Mutants of a minibinder against a deazaflavin-dependent oxidoreductase

The target is a bacterial deazaflavin-dependent oxidoreductase of the nitroreductase family.

Target sequence: MSDQEYAPSSYGPSADHVERYLATDGEDGFEFNGAECIILTTVGRKTGKVRRTPLIRVHDGKNYLVVASQGGARKHPVWYLNLLADPEVTIQDRAEVYHLAARTATPEEKACRWPAALAAWPAYADYQARTERDIPLVVCEPR

Starting binder sequence: VNYNRKLNAKEAEKAMEILEDMYDVLGLSPKQTDEIEEVYDLAEKREMTLNDLENFLKEFDAD

Every structure and binding outcome described here is predicted by computation, not measured.

In the binder, Asp21 hydrogen-bonds to target Ser10 and forms a salt bridge with target Arg51, while Asp34 pairs with target Arg130. What do Asp21→Ser and Asp34→Glu together do to binding?

Predicted binding is about the same, so the start remains the working design. Ser21 rests against target Ser10 and Tyr11, and Glu34 only grazes target Arg130. Both salt bridges disappear, suggesting that neither is essential here.

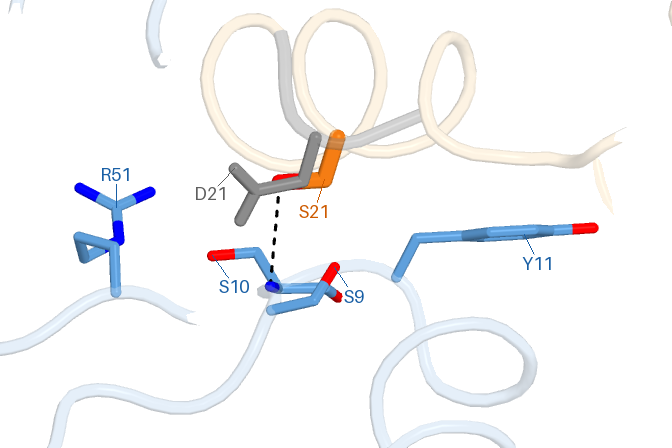
Asp21→Ser is shown with the old side chain gray, the new one orange, and target Ser9, Ser10, Tyr11 and Arg51 blue. Only one of the repeated predictions is pictured each time, with dashes for its possible hydrogen bonds; the discussion ignores those that don't recur across predictions.

Binder Tyr23 lies against target Gln70 and Ala73, Leu26 against target Phe32, Pro54, Leu55 and Ile56, and Asp61 hydrogen-bonds to target Tyr11. Which way does binding move with Tyr23→His, Leu26→Ser and Asp61→Ser?

Downward, in the prediction, and the binder cannot be placed reliably. A small polar serine probably suits the hydrophobic patch around target Phe32 poorly, but the three effects cannot be separated.

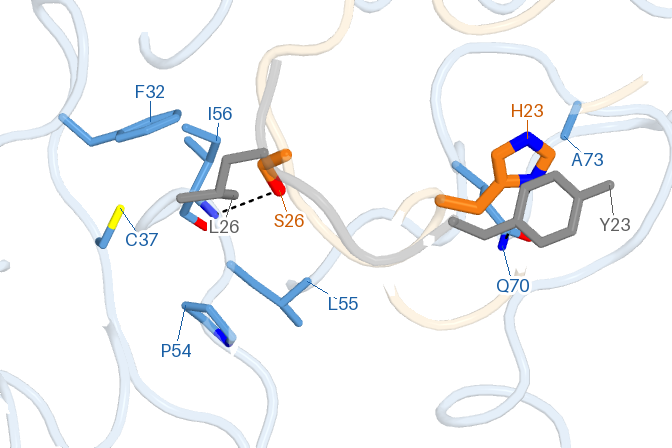
Leu26→Ser and Tyr23→His are shown with target Phe32, Pro54, Gln70 and Ala73.

On the binder's first helix, Lys14 grazes target Ser10 and Glu20 touches target Val78. Does binding get worse or better with Lys14→Ser and Glu20→Phe?

Worse, according to the model. No dependable bound arrangement emerges, so there are no contacts to explain the loss.

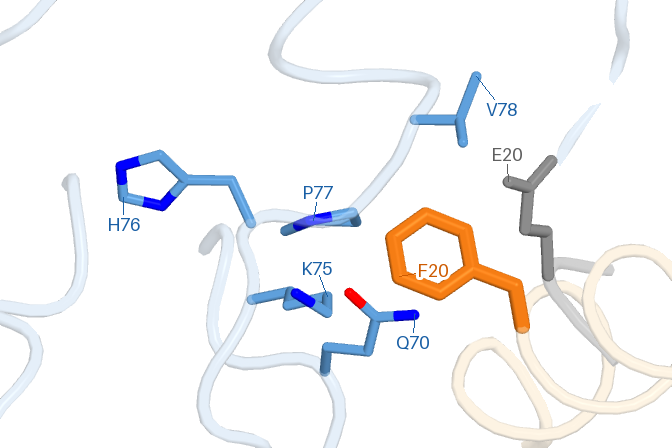
Glu20→Phe is shown with target Gln70 and Lys75 through Val78.

Asp41, on the binder's second helix, forms a salt bridge with target Arg74. Would Asp41→Lys make binding worse or better?

Neither, as predicted, and the mutation is not kept. Lys41 puts a positive charge near target Arg74, and binder Glu37 loses some contacts. Tolerance of this charge reversal suggests that the Asp41 bridge contributes little.

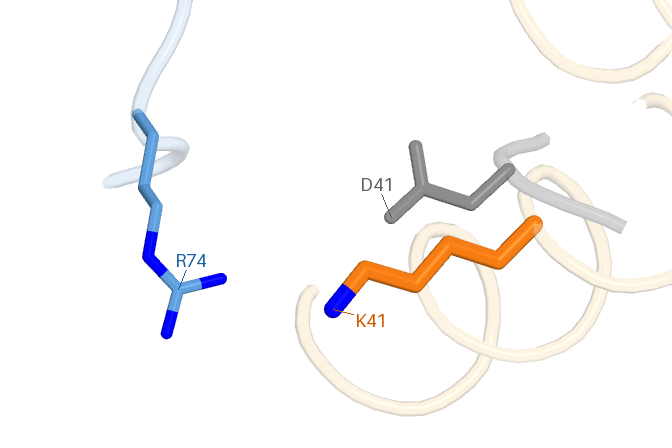
Asp41→Lys is shown with target Arg74.

Tyr23, near the end of the binder's first helix, rests on target Gln70 and Ala73. What is the consequence of Tyr23→Leu?

Predicted binding is enhanced, and this mutant becomes the working design. Leu23 still touches target Gln70, to which binder Asp24 gains a hydrogen bond, although binder Leu28 and Thr33 each lose one. The smaller side chain may let its neighbour approach more closely.

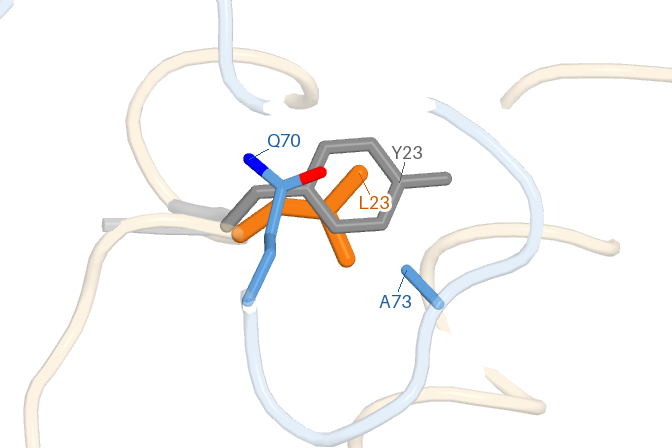
Tyr23→Leu is shown with target Gln70 and Ala73.

Glu37, on the binder's second helix, touches target Ala73 and holds target Arg74 through a salt bridge and a hydrogen bond to its backbone. In which direction does Glu37→Trp shift binding?

Downward: modelled binding deteriorates. Trp37 instead hydrogen-bonds to target Gln70 and leans on target Lys75. These contacts apparently cannot replace the charged grip on the arginine.

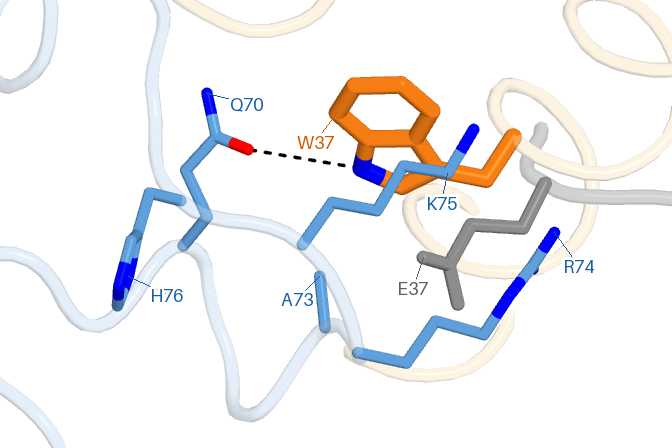
Glu37→Trp is shown with target Gln70, Ala73, Arg74 and Lys75.

Binder Glu37 pairs with target Arg74, and Asp61, on the third helix, hydrogen-bonds to target Tyr11. Is binding worse or better with Glu37→Asp and Asp61→Ile?

Worse, by prediction. Asp37 keeps the salt bridge, while Ile61 touches target Tyr11 without the hydrogen bond. Binder Asp24 also trades its bond to target Gln70 for a bridge to target Arg51. Either mutation could be responsible.

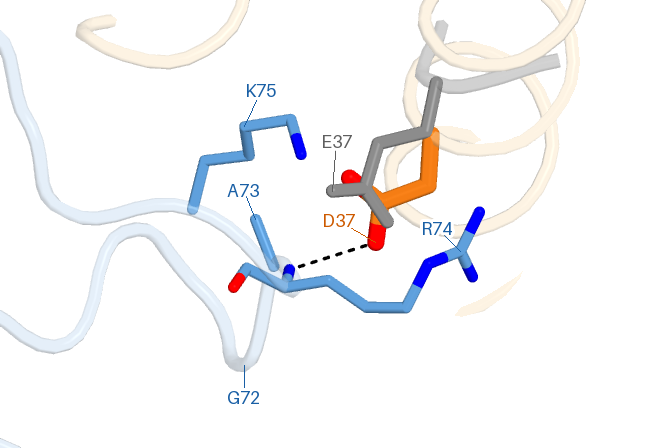
Glu37→Asp is shown with target Gly72 through Lys75.

Binder Glu20 touches target Val78, and Pro30, early in the second helix, touches target Arg130. Would Glu20→Asp with Pro30→Leu weaken or strengthen binding?

It is predicted to strengthen it greatly, and both mutations enter the working design. Leu30 spreads across target Asp126, Tyr127 and Arg130, while the backbone of Asp20 hydrogen-bonds to target Gln70. Leucine plausibly buries more surface, though the pair shares the credit.

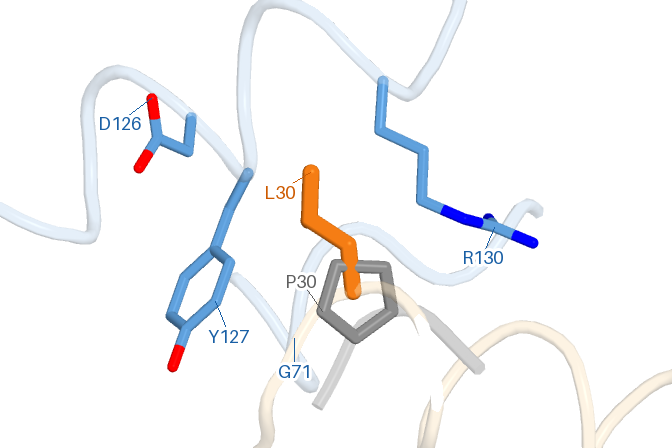
Pro30→Leu is shown with target Gly71, Asp126, Tyr127 and Arg130.

Binder Leu23 now sits against target Gln70 and Ala73, and Asp61 bonds to target Tyr11. What follows from Leu23→Gln and Asp61→Ile?

Computed binding is greatly reduced. Gln23 adds a hydrogen bond to the backbone of target Gln70, but Ile61 makes no lasting contact, and binder Asp20 and Asp24 each lose a hydrogen bond. Both mutants carrying Ile61 fare worse, hinting that Asp61 matters, though neither isolates it.

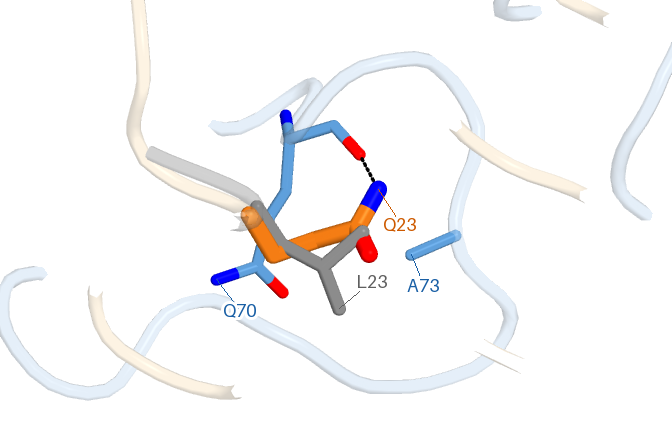
Leu23→Gln is shown with target Gln70 and Ala73.

Binder Glu37 now forms salt bridges with both Arg74 and Arg130 of the target. Which way does binding go with Glu37→Asp alone?

Sharply downward, in the model. Asp37 holds target Arg74 but loses target Arg130, and binder Glu17 lets go of target Ser10. One carbon shorter, aspartate seems unable to span both arginines.

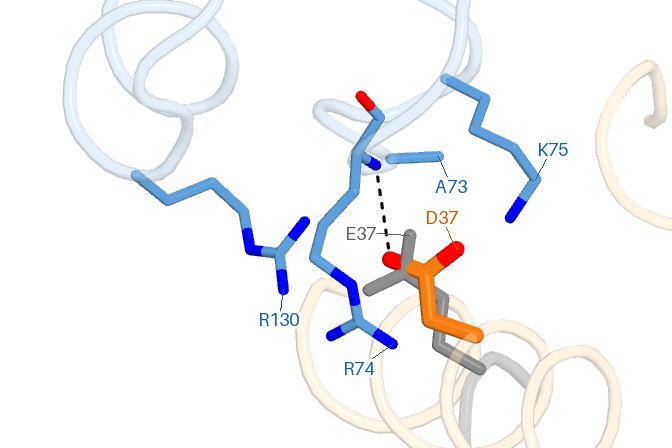
Glu37→Asp is shown with target Ala73, Arg74, Lys75 and Arg130.

Binder Asp24 hydrogen-bonds to target Gln70 and Trp79, while Gly27, in the following loop, skims target Phe32, Trp121 and Tyr127. Does binding get worse or better with Asp24→Thr and Gly27→Tyr?

Far worse, the prediction indicates, with no trustworthy placement of the binder. Threonine may forfeit the hydrogen bonds, or tyrosine may crowd the loop.

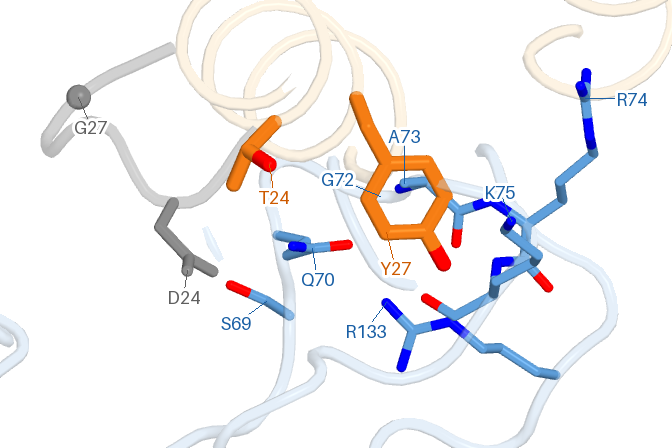
Asp24→Thr and Gly27→Tyr are overlaid on the working design's pose, with target Ser69, Gln70, Arg74 and Arg133.

The backbone of binder Asp20 bonds to target Gln70, Gly27 skims the target's aromatic residues, and Thr33 bonds to the backbone of target Gly71. Would Asp20→His, Gly27→Trp and Thr33→Glu hurt or help?

They are expected to hurt binding badly, and the bound geometry is uncertain. Bulk at positions 27 and 33 may prevent a close fit, but no single mutation can be blamed.

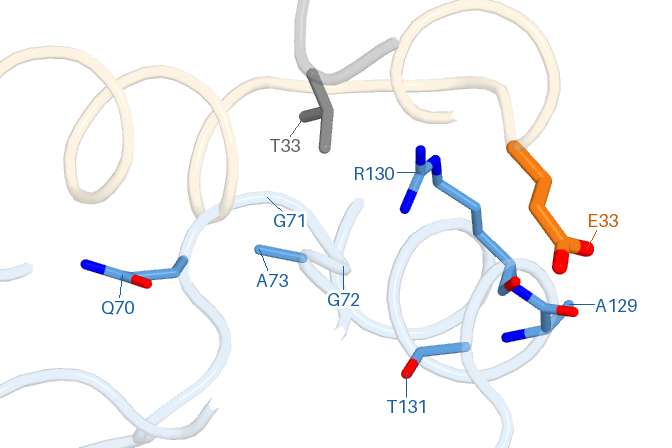
Thr33→Glu is overlaid on the working design's pose, with target Gly71, Ala73 and Arg130.

With binder Glu37 bridging target Arg74 and Arg130, what does Glu37→Trp do in the present working design?

It greatly reduces predicted binding. Trp37 lies along target Ala73, Arg74 and Lys75 but forms no salt bridge. The penalty is larger than before, perhaps because there are now two bridges to lose.

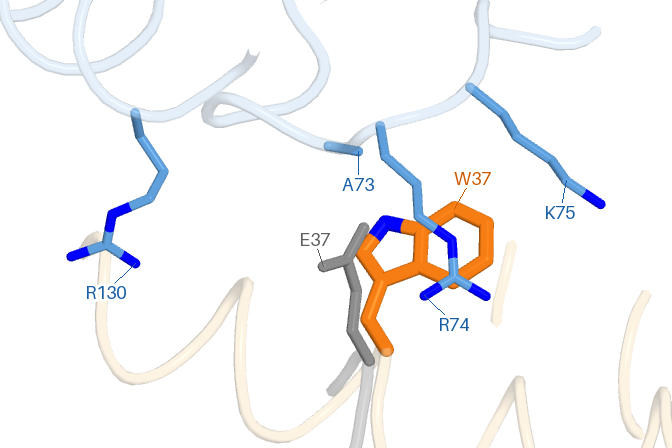
Glu37→Trp is shown with target Ala73, Arg74, Lys75 and Arg130.

Starting from the same glutamate and its two salt bridges, in which direction does Glu37→Phe move binding?

Steeply downward, as computed. Phe37 makes only glancing contact with target Arg74. An uncharged ring appears to be a poor substitute for an acid at this positively charged site.

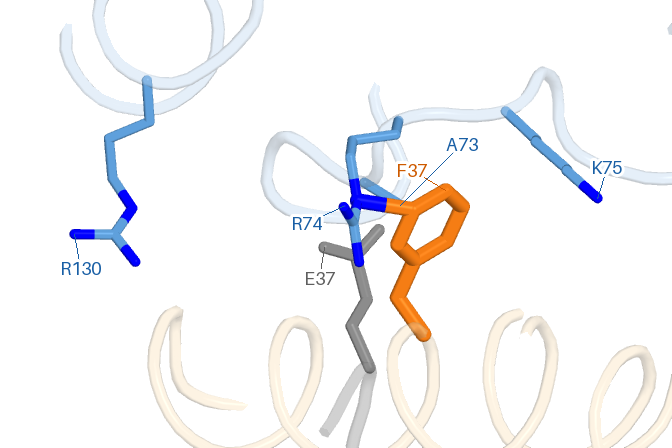
Glu37→Phe is shown with target Ala73, Arg74, Lys75 and Arg130.

Binder Leu30 covers target Asp126, Tyr127 and Arg130. Is binding worse or better with Leu30→His?

Worse, in the prediction. His30 hydrogen-bonds to target Arg130 but leaves the other two residues. Broad nonpolar contact seems to be worth more here than an added polar bond.

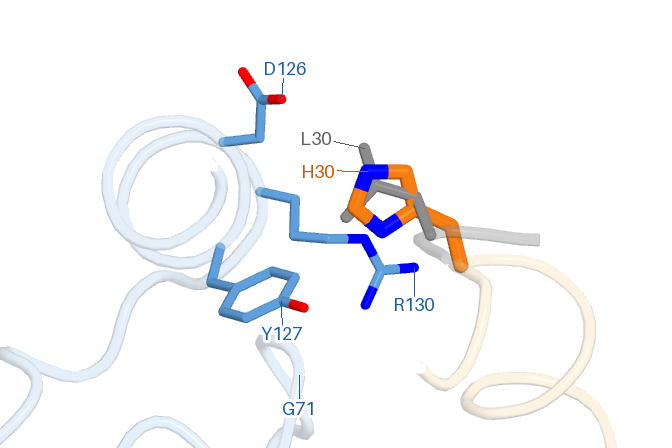
Leu30→His is shown with target Asp126, Tyr127 and Arg130.

In the binder's loop, Leu26 nestles against target Phe32, Cys37, Pro54, Leu55 and Ile56. Would Leu26→Pro make binding worse or better?

Better, as modelled, and Pro26 joins the working design. It gives up target Leu55 and Ile56, but its backbone hydrogen-bonds to target Asn33, and binder Val25 reaches target Phe32. Proline may hold the loop in a favorable shape while remaining nonpolar.

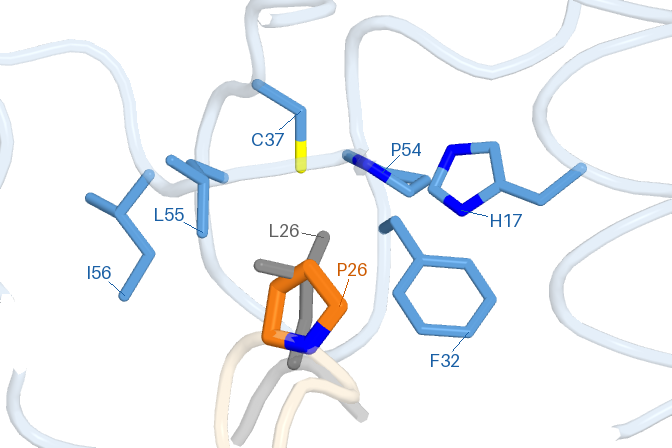
Leu26→Pro is shown with target Phe32, Cys37, Pro54, Leu55 and Ile56.

Binder Lys14 grazes target Ser10, Leu57 rests on target Tyr11, and the terminal Asp63 has no consistent partner. What is the effect of Lys14→Arg, Leu57→Ile and Asp63→Gln?

Predicted binding is enhanced, and all three are carried forward. The new residues hardly touch the target, although binder Glu17, Ile18 and Asp21 gain hydrogen bonds to target Ser10. The benefit may be indirect, since the mutated residues' own contacts do not explain it.

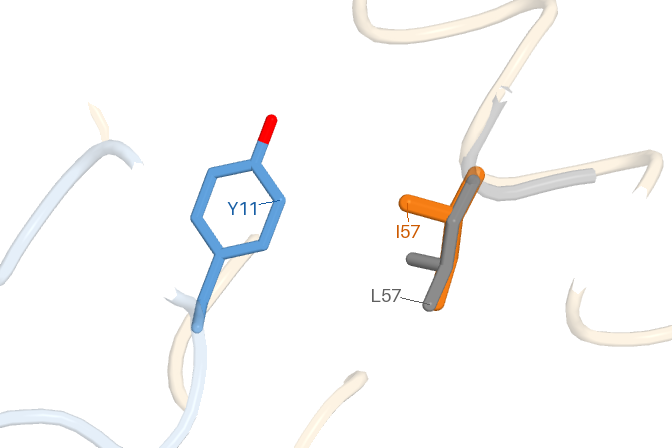
Leu57→Ile is shown with target Tyr11.

Binder Pro26 touches target Phe32, Cys37 and Pro54 and bonds to target Asn33. Which way does Pro26→Tyr take binding?

Downward, by prediction. Tyr26 reaches further, adding target His17, Ala35, Leu55 and Ile56, but binder Asp24 loses its bond to target Trp79 and Ile18 its bond to target Ser10. The extra contact may not repay the loss of proline's rigidity.

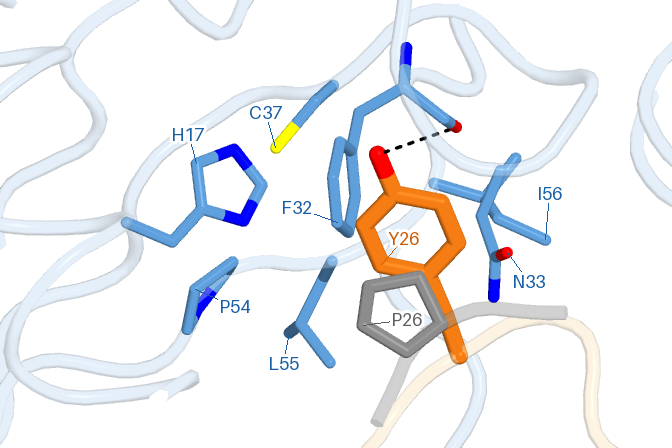
Pro26→Tyr is shown with target His17, Phe32, Asn33, Cys37 and Pro54.

Binder Leu23 lies against target Gln70 and Ala73, and Asp24 hydrogen-bonds to target Gln70 and Trp79. Does binding get worse or better with Leu23→Thr and Asp24→Phe?

Worse, the model suggests. Thr23 bonds to target Gln70 but leaves target Ala73, and Phe24 lies along target Pro77, Val78 and Trp79 without aspartate's hydrogen bonds. The site may prefer a nonpolar residue at 23 and a polar one at 24, though the effects are not separated.

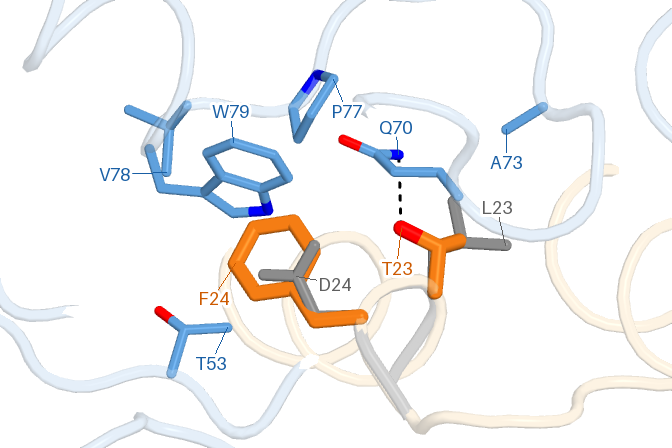
Leu23→Thr and Asp24→Phe are shown with target Thr53, Gln70, Ala73 and Trp79.

The best design overall carries Lys14→Arg, Glu20→Asp, Tyr23→Leu, Leu26→Pro, Pro30→Leu, Leu57→Ile and Asp63→Gln. It is predicted to bind far better than the start, with a confidently modelled interface.

Final binder sequence: VNYNRKLNAKEAERAMEILDDMLDVPGLSLKQTDEIEEVYDLAEKREMTLNDLENFIKEFDAQ

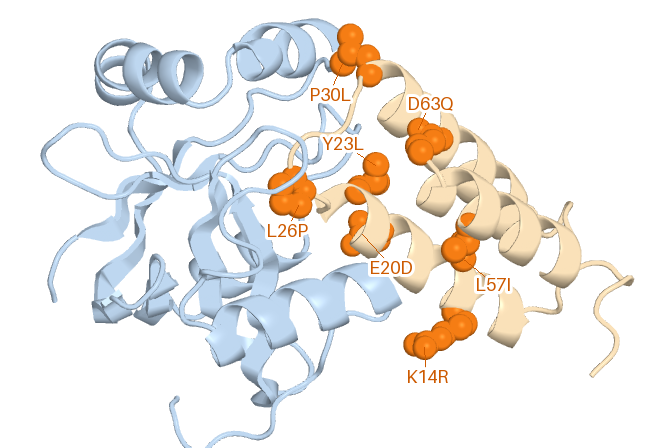
The final complex is shown with the target pale blue, the binder pale orange, and side chains that differ from the start as orange spheres.

The predictions favor an interface built on the end of the binder's first helix, the following loop and the second helix. The clearest preference is glutamate at 37, with the charge and length to reach target Arg74 and Arg130. Single mutations also support leucine at 23 beside target Gln70, proline at 26 on the hydrophobic patch around target Phe32, and leucine at 30 across target Asp126, Tyr127 and Arg130.

Combined mutations point less firmly to aspartate at 20, 24 and 61 for hydrogen bonds to target Gln70, Trp79 and Tyr11, and to keeping binder Gly27 and Thr33 small. The salt bridges from binder positions 21, 34 and 41 appear dispensable, at least in the starting design.

The predictions disfavor a shorter acid or an aromatic ring at 37, histidine at 30, tyrosine in place of proline at 26, and probably bulky residues at 27. Touching more of the target does not in itself improve modelled binding, particularly when existing hydrogen bonds or salt bridges are lost in exchange.